# Designing a minibinder for a bacterial enamine/imine deaminase

The target is a bacterial enamine/imine deaminase.

Target sequence: MLRALNPASVPASPFYAQGIEVTEPQRLVFVSGQVGVDSQGRTAEGIAAQAAQAVANLGAVLAEAGLGPESITKITIYLTDPANVEPFMAAAGPTLPPDPPATTLLIVQGLAAPDLLVEIEAIAVG

Starting minibinder: LSQALYYFFELRKIINATIAAAKEGEVDEDAGNEYIKRLIKNFFKKKKKMDLSPEEKEEVIEAIEEFIEELKEQGNDELAEVLEELLEQ

Modelled complex:
């Protein structure tokens, strides 16, 4: 059972829930950070393509557990450039379920390789 | 800036980026529009919970009205109508 937690005393955001309460989960699934690299090891060109590839990789990991994106309770997003926030949201957002999970978005100095622009890790429940 | 005005300016940036991405074929147009409508509805739902002064409320309303006109100038009348309807509530 998932319930969004959005207390009036905490600043509201239209982009994410302030928290997600999980009660009586059957499974917990921790998804390693996914990047914009395809099954052949090729890094997609630019933030929109890397975001799409990273989300596809995340979906593939969840599907291995028989789960869809609606099962995600927490997402952490790492970007290497603040200019990429809006393009990332535009590319990734339409594929997310209407009920946003708990979300952290950070601008970091860099990821594991210099051509990586985005990394997404998640926690899901079944 | 008030919290509501800050979030509204961030919302405008994401909406405009999504419209541009759909025009470039990076995002399916229908999926992009549904995402935008969801963001707008979530903003108004969260705005009701904000403790805004009368001045802050007026600033946010003015910013929303400016964006409505921007969307109409772009030919995005459907999205402008969603904002108008929610602004009246």
């Amino acid at each position: 059972m998932l319930r969004a937690l959005n207390p009036a005393s905490v600043p509201a955001s239209p982009f994410y829930a302030q928290g997600i309460e999980v009660t009586e989960p059957q499974r917990l699934v921790f998804v390693s950070g996914q990047v914009g690299v395809d099954s052949q090891g090729r890094t997609a060109e630019g933030i929109a393509a890397q975001a799409a590839q990273a989300v596809a990789n995340l979906g593939a990991v969840l599907a291995e557990a028989g789960l869809g994106p609606e099962s995600i309770t927490k997402i952490t997003i790492y970007l290497t450039d603040p200019a990429n926030v809006e393009p990332f949201m535009a590319a990734a957002g339409p594929t997310l379920p209407p009920d946003p999970p708990a979300t952290t978005l950070l601008i970091v100095q860099g990821l594991a390789a210099p051509d990586l622009l985005v990394e997404i890790e998640a926690i899901a429940v079944g | 800036l008030s919290q509501a005005l800050y979030y509204f300016f961030e919302l405008r940036k994401i909406i405009n980026a999504t419209i541009a991405a759909a025009k470039e074929g990076e995002v399916d147009e229908d999926a992009g529009n549904e995402y935008i409508k969801r963001l707008i509805k979530n903003f108004f739902k969260k705005k009701k919970k904000m403790d805004l002064s009368p001045e802050e409320k007026e600033e946010v309303i003015e910013a929303i009205e400016e964006f409505i006109e921007e969307l109409k100038e772009q030919g995005n009348d459907e999205l402008a109508e969603v904002l108008e309807e929610l602004l009246e509530q």

Every structure and binding outcome below was predicted by computation, and none was measured.

## Helix 2 and the target surface beneath it

In silico, K46M raised affinity for the target. K46, on the binder's helix 2, had rested against A12 and S13 in a target loop and formed a hydrogen bond to the S13 backbone. Methionine gave up that bond but kept both neighbors and reached target P14 as well. A flexible, uncharged side chain probably suited this largely nonpolar loop better than a lysine, whose charge is costly to shield from water. This mutant became the template, the best design so far and the one on which new substitutions were made.

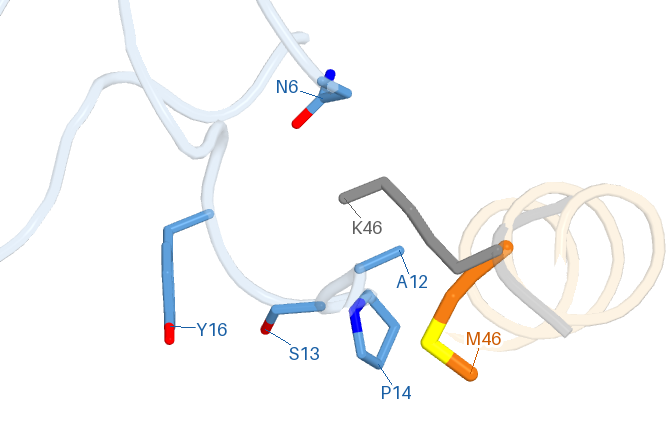
K46M beside target A12, S13 and P14, with the old side chain in gray, the new one in orange and target residues in blue. In every panel, a dashed line is a polar contact in that particular model; only those that persist from model to model count as bonds in the text.

According to the prediction, the Y35A mutant bound worse than the template. Y35, also on helix 2, had lain across M89, G93 and P94 of a target helix and hydrogen-bonded to the M89 backbone. Alanine reached only P94. Glycine leaves a helix backbone exposed to a flat ring, so the loss plausibly reflected both the missing cover and the missing bond. Y35 stayed.

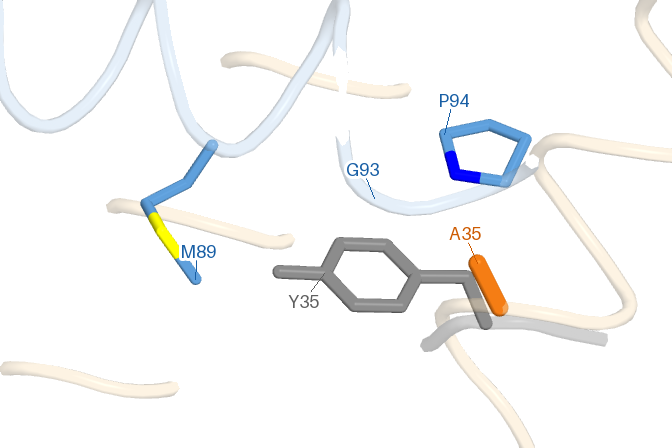
Y35A with target M89, G93 and P94.

Set against the template, the combination of Y7F, Y35I and L39V was predicted to fall far short. Y7, on helix 1, had touched target S13, P14 and F15, while L39, on helix 2, had also met F15. The mutant could not be placed reliably on the target, so there were no new contacts to read. Removing the Y35 ring was a reasonable suspect given Y35A, but the blame could not be divided, and all three substitutions were dropped.

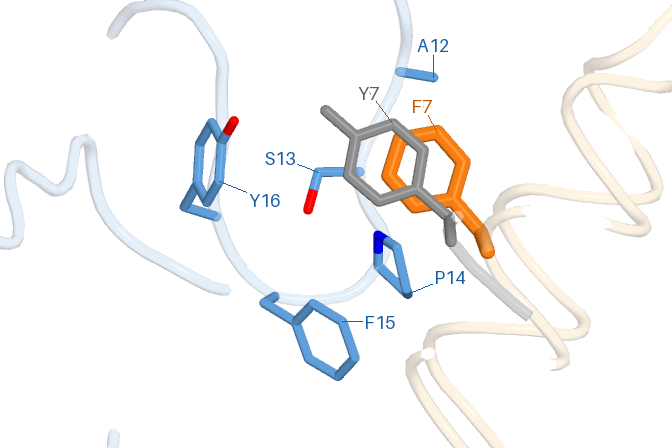
Y7F near target S13, P14 and F15.

When Y35Q was modeled, the complex was greatly destabilized. Glutamine still touched target G93 and P94 but lost both the packing and the hydrogen bond at M89. Its flexible amide was apparently a poor substitute for a rigid ring holding a hydroxyl in place. The contacts did not explain why it fell further than alanine, which touched even less. The template kept its tyrosine.

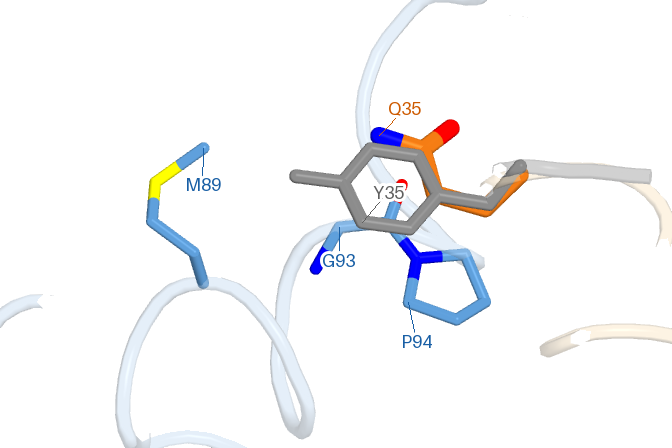
Y35Q with target M89, G93 and P94.

## Helix 1 and its neighbors on the binding face

The model indicated that Y6R strengthened the interface. Neither residue at this helix 1 position made steady contact with the target. Nearby, binder Y7 gained a hydrogen bond to the backbone of target A12, while binder Q3 lost its contact with target P11. The helix may have settled a little differently, but no direct contact accounted for the gain. R6 was carried forward.

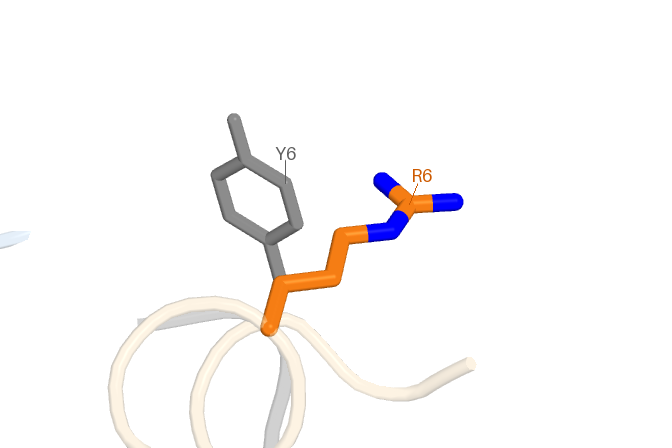
Y6R, with no target residue close enough to be drawn.

In silico, Q3Y, A17Y and A21Y together increased affinity. All three lay on helix 1, and position 3 had no steady target contact before or after. A17 had touched only target E86, whereas Y17 also reached P87. A21 had merely grazed target A90, whereas Y21 settled against A48, P87, A90 and A91.

Alanines and prolines offer a low, nonpolar surface, and the larger rings probably filled space that the binder's alanines had left empty. The set won despite binder Y7 losing its packing and hydrogen bond at target A12 and binder T18 loosening from target A90. This mutant alone could not assign the credit, and all three tyrosines entered the template.

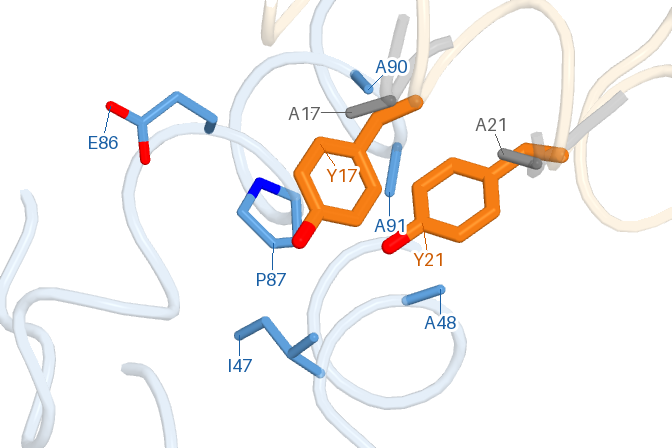
A21Y and A17Y with target A48, E86, P87, A90 and A91.

The mutant carrying Y21K, R38K and L39Y was predicted to bind far worse than the template. No dependable bound arrangement emerged. In the template, Y21 had covered the alanine-rich patch, R38 on helix 2 had leaned on target P98, and L39 had met target F15. A charge over that patch or a bulky ring crowding F15 could each have done harm, but the causes were inseparable. The set was discarded.

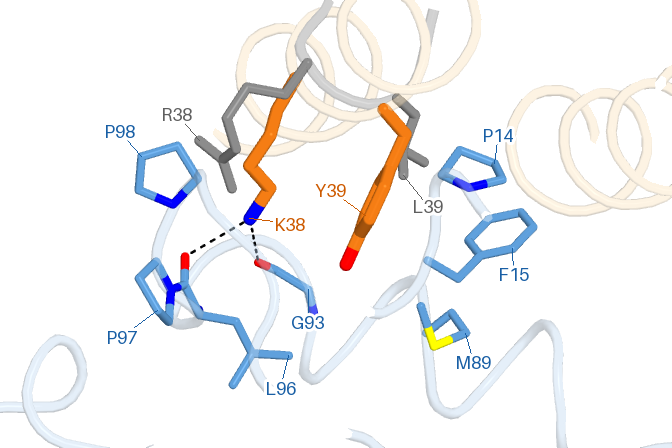
R38K and L39Y near target P14, F15, M89 and P98.

Measured against the template in the model, Y21E with V27G and Y35F underperformed by a wide margin. Glutamate at position 21 only brushed target A48 and A90. V27, in the loop between helices 1 and 2, had touched target P94, and glycine made no steady contact. F35 preserved the packing on target M89, G93 and P94 but had no hydroxyl for the backbone bond. Each substitution removed something, so this result could not establish the worth of the hydroxyl alone. None was kept.

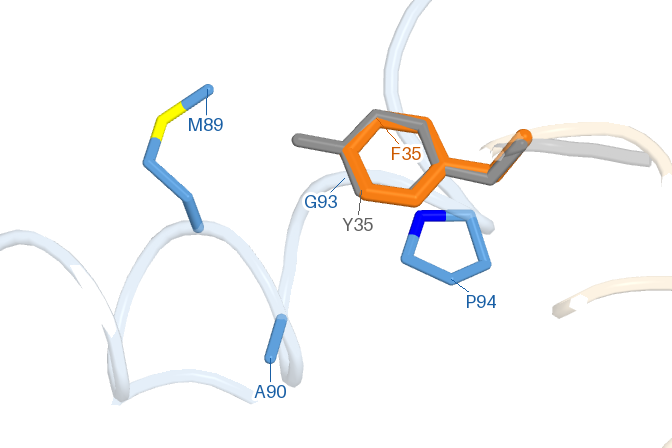
Y35F with target M89, A90, G93 and P94.

## Side chains around the target's P14, E86 and A90

When N42R was modeled, the stability of the complex was essentially unaffected. N42, on helix 2, had touched target P14. Arginine kept that contact, extended to target P100 and hydrogen-bonded to the backbones of P14 and P98. Exposed carbonyls are natural partners for arginine, but water satisfies them too, and pinning down a long side chain has a cost. Those effects may have canceled, and N42 remained for the time being.

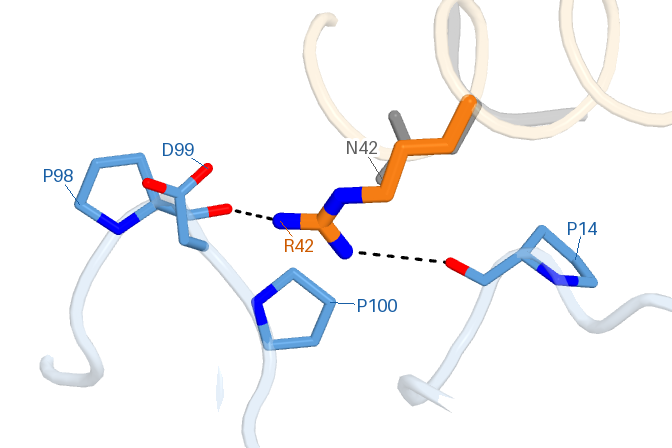
N42R with target P14, P98 and P100.

The model suggested that Y17A weakened the interface. The tyrosine had lain against target E86 and P87, while alanine only skimmed E86 and A90. Because this reversed just one of the three tyrosine substitutions, it showed that Y17 contributed in its own right, most likely by covering the proline ring and the nonpolar stem of the glutamate. Y17 was retained.

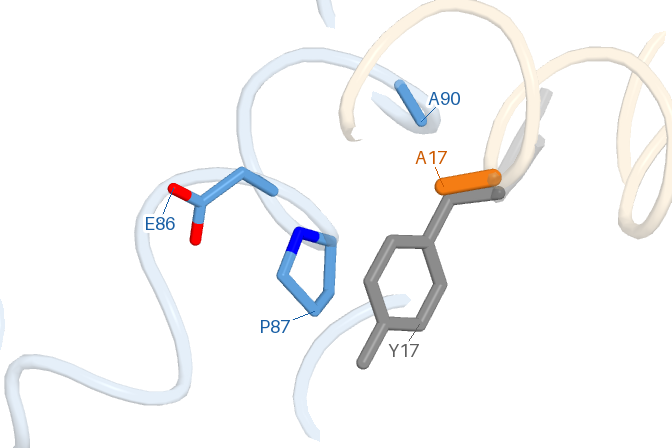
Y17A with target E86, P87 and A90.

In silico, E10M left affinity about where it was. E10, on helix 1, had touched target F15 and E86, which placed two negative charges close together. Methionine kept both contacts and removed the like-charge pairing. That looked like sound chemistry, but the repulsion may have been mild if water screened it. The template did not change.

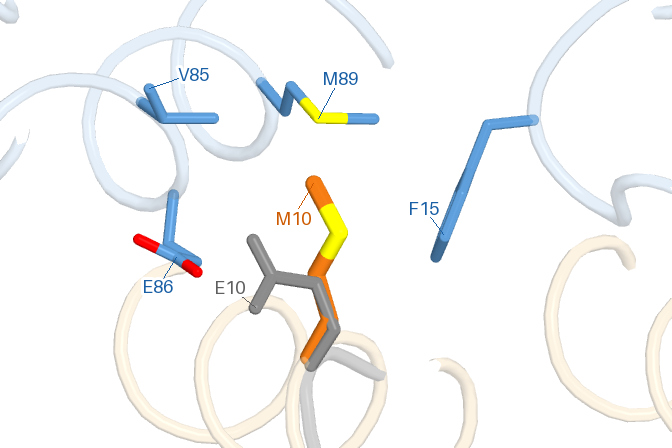
E10M with target F15, E86 and M89.

According to the prediction, E10M combined with E85N and L86E bound much as the template did. M10 now reached target M89 in addition to F15 and E86. The binder's own positions 85 and 86 lay on helix 4 and had no steady target contact in either form. The wider reach of the methionine brought no net gain in this company, and the set was not adopted.

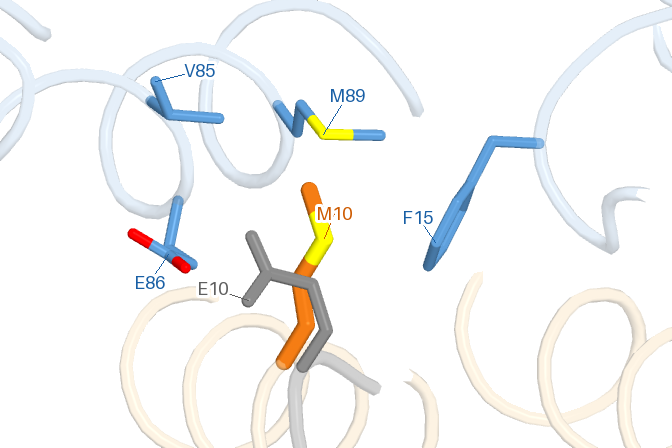
E10M, from the mutant also carrying E85N and L86E, with target F15, E86 and M89.

In the predicted comparison, the set Y21I, N42R and N76D fell below the template. Isoleucine held on to target A90 and A91 but lost A48 and P87. R42 touched target P14 and P100 and bonded to the P98 backbone, while binder loop position 76 stayed out of contact. Since N42R alone had been neutral, the smaller footprint at position 21 was the likeliest cause, though it was not isolated. The template stood.

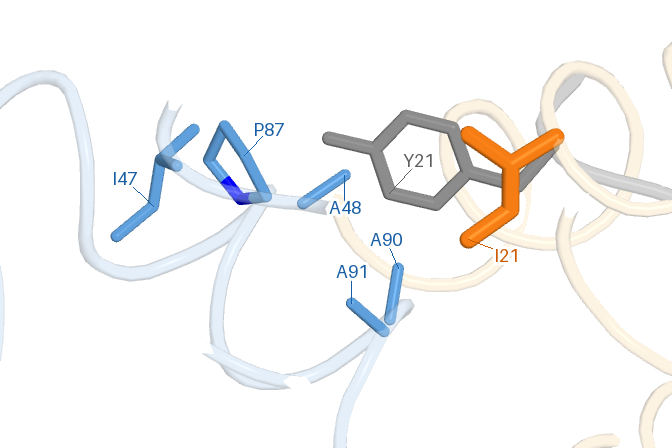
Y21I with target A48, P87, A90 and A91.

When T18L, Y21W and R38F were modeled together, the complex was severely destabilized. The mutant had no convincing position on the target. T18, on helix 1, had only just reached target A90 and P94, Y21 had fitted its patch, and R38 had touched target P98. Three bulky hydrophobic replacements may have been more than this surface could accommodate, but no contacts were available to confirm that. All were dropped.

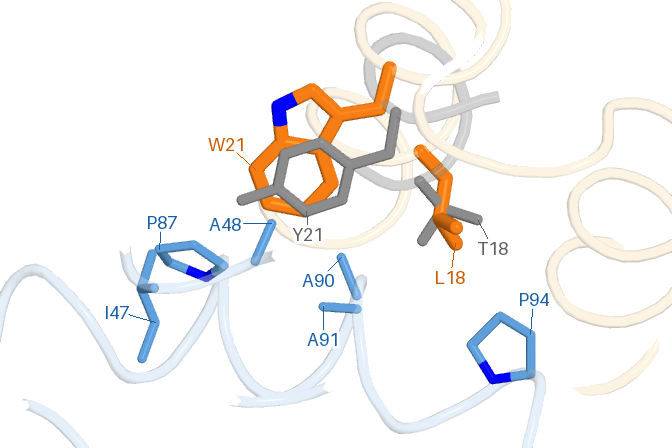
Y21W and T18L near target A48, P87, A90, A91 and P94.

## The rim of the interface and the scaffold behind it

The model indicated that E66D left the interface intact. Position 66, on the binder's helix 3, made no steady contact with the target as either residue. Shortening a side chain there while keeping its charge would be expected to matter little, and E66 stayed.

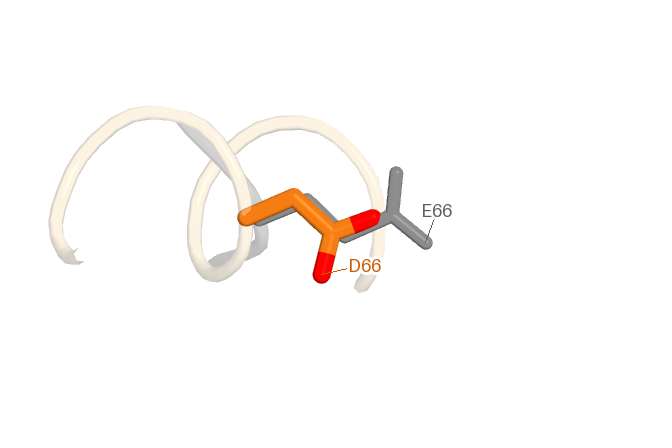
E66D, with no target residue near enough to be shown.

In silico, Y7T, E10M and N42R together raised affinity. Threonine kept the contact with target P14 that Y7 had made. M10 lay against target F15, E86 and M89, and R42 touched target P14 and P100 while bonding to the P14 and P98 backbones. Elsewhere, binder Y3 gained a hydrogen bond to the backbone of target A12, and binder M46 lost touch with P14.

E10M and N42R had each been neutral alone, and Y7T was never tested alone. One reading is that a smaller residue at position 7 let the target loop settle so that the other contacts paid off, but the gain could be credited only to the combination. It became the new template.

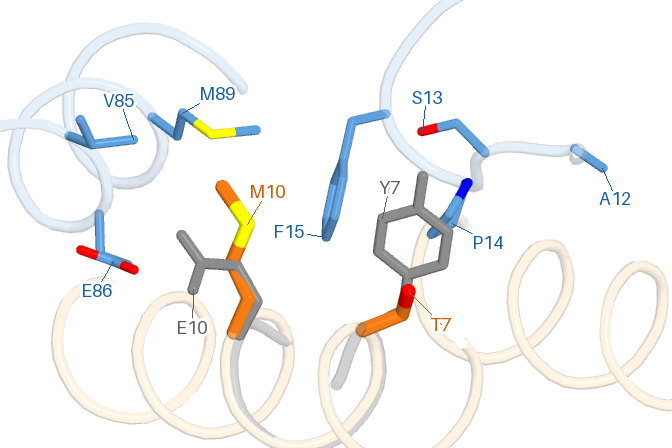
E10M and Y7T with target P14, F15, E86 and M89.

The mutant with E29P, D30E and N76E was predicted to bind no differently from the template. Positions 29 and 30, near the start of helix 2, and loop position 76 had no steady target contacts before or after. Proline is often tolerated in the first turn of a helix, which may be why it did no evident harm. These substitutions were not kept.

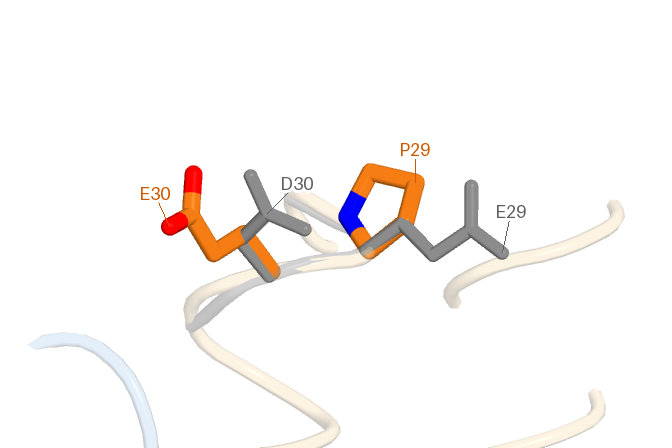
E29P and D30E, with no target residue close enough to be drawn.

Set against the template, E29P with K49R and E73K was predicted to match it. Position 29, and position 73 on helix 3, stayed out of contact. K49, on helix 2, had made no steady contact, whereas arginine hydrogen-bonded to the backbones of target N6 and P7. As with N42R alone, new bonds to exposed backbone brought no clear benefit, perhaps because they only replaced bonds to water. The template was unchanged.

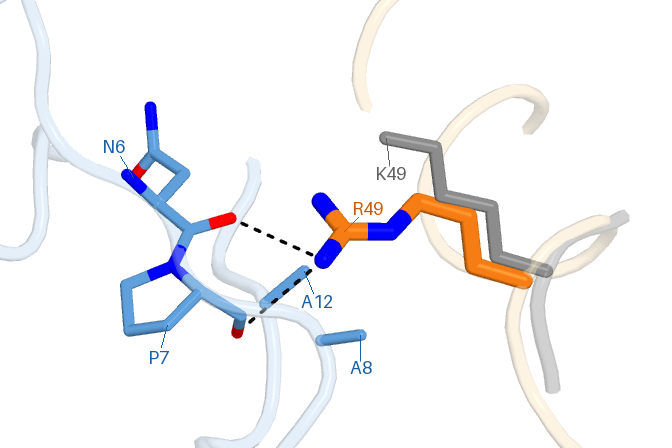
K49R with target N6, P7, A8 and A12.

## The whole interface

The best design overall was the one produced by Y7T, E10M and N42R, which also carried Q3Y, Y6R, A17Y, A21Y and K46M. It was predicted to bind far better than the starting design, with a confidently modeled interface.

Final minibinder: LSYALRTFFMLRKIINYTIAYAKEGEVDEDAGNEYIKRLIKRFFKMKKKMDLSPEEKEEVIEAIEEFIEELKEQGNDELAEVLEELLEQ

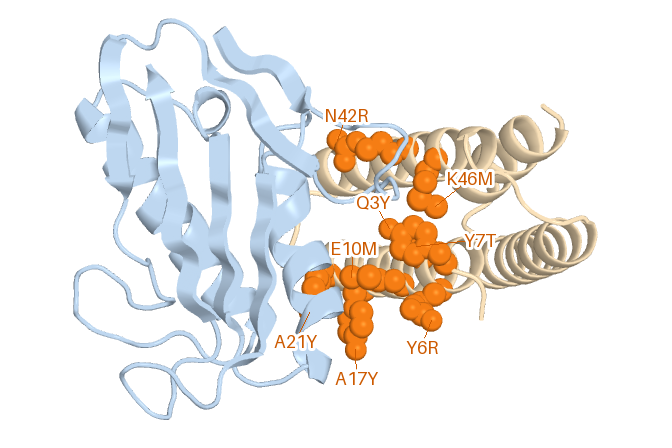
The final complex, with the target in pale blue, the binder in pale orange and side chains that differ from the start as orange spheres.

The predictions favored broad aromatic cover over the target's alanines, glycine and prolines. Binder position 35 was best served by tyrosine, spanning target M89, G93 and P94 and bonding to the M89 backbone. Tyrosine was also favored at position 17, over target E86 and P87, and at position 21, over target A48, P87, A90 and A91, although position 21 was never varied alone.

Around target F15, the favored design placed nonpolar side chains at binder positions 10, 11, 14 and 39, while binder V27 and R38 met target P94 and P98. Several of these were never individually tested. Along the target's P11–P14 loop, the predictions preferred methionine to lysine at position 46, and favored a small T7 together with M10 and a backbone-binding R42. Binder Y3 also touched this loop, while R6 helped for reasons the contacts left unclear.

The predictions argued against replacing Y35 or shrinking Y17 and, less directly, against charged, smaller or bulkier residues at position 21. They gave little reward for extra hydrogen bonds at the rim or relief of the like-charge pairing when these came alone, and most changes away from the target made no appreciable difference.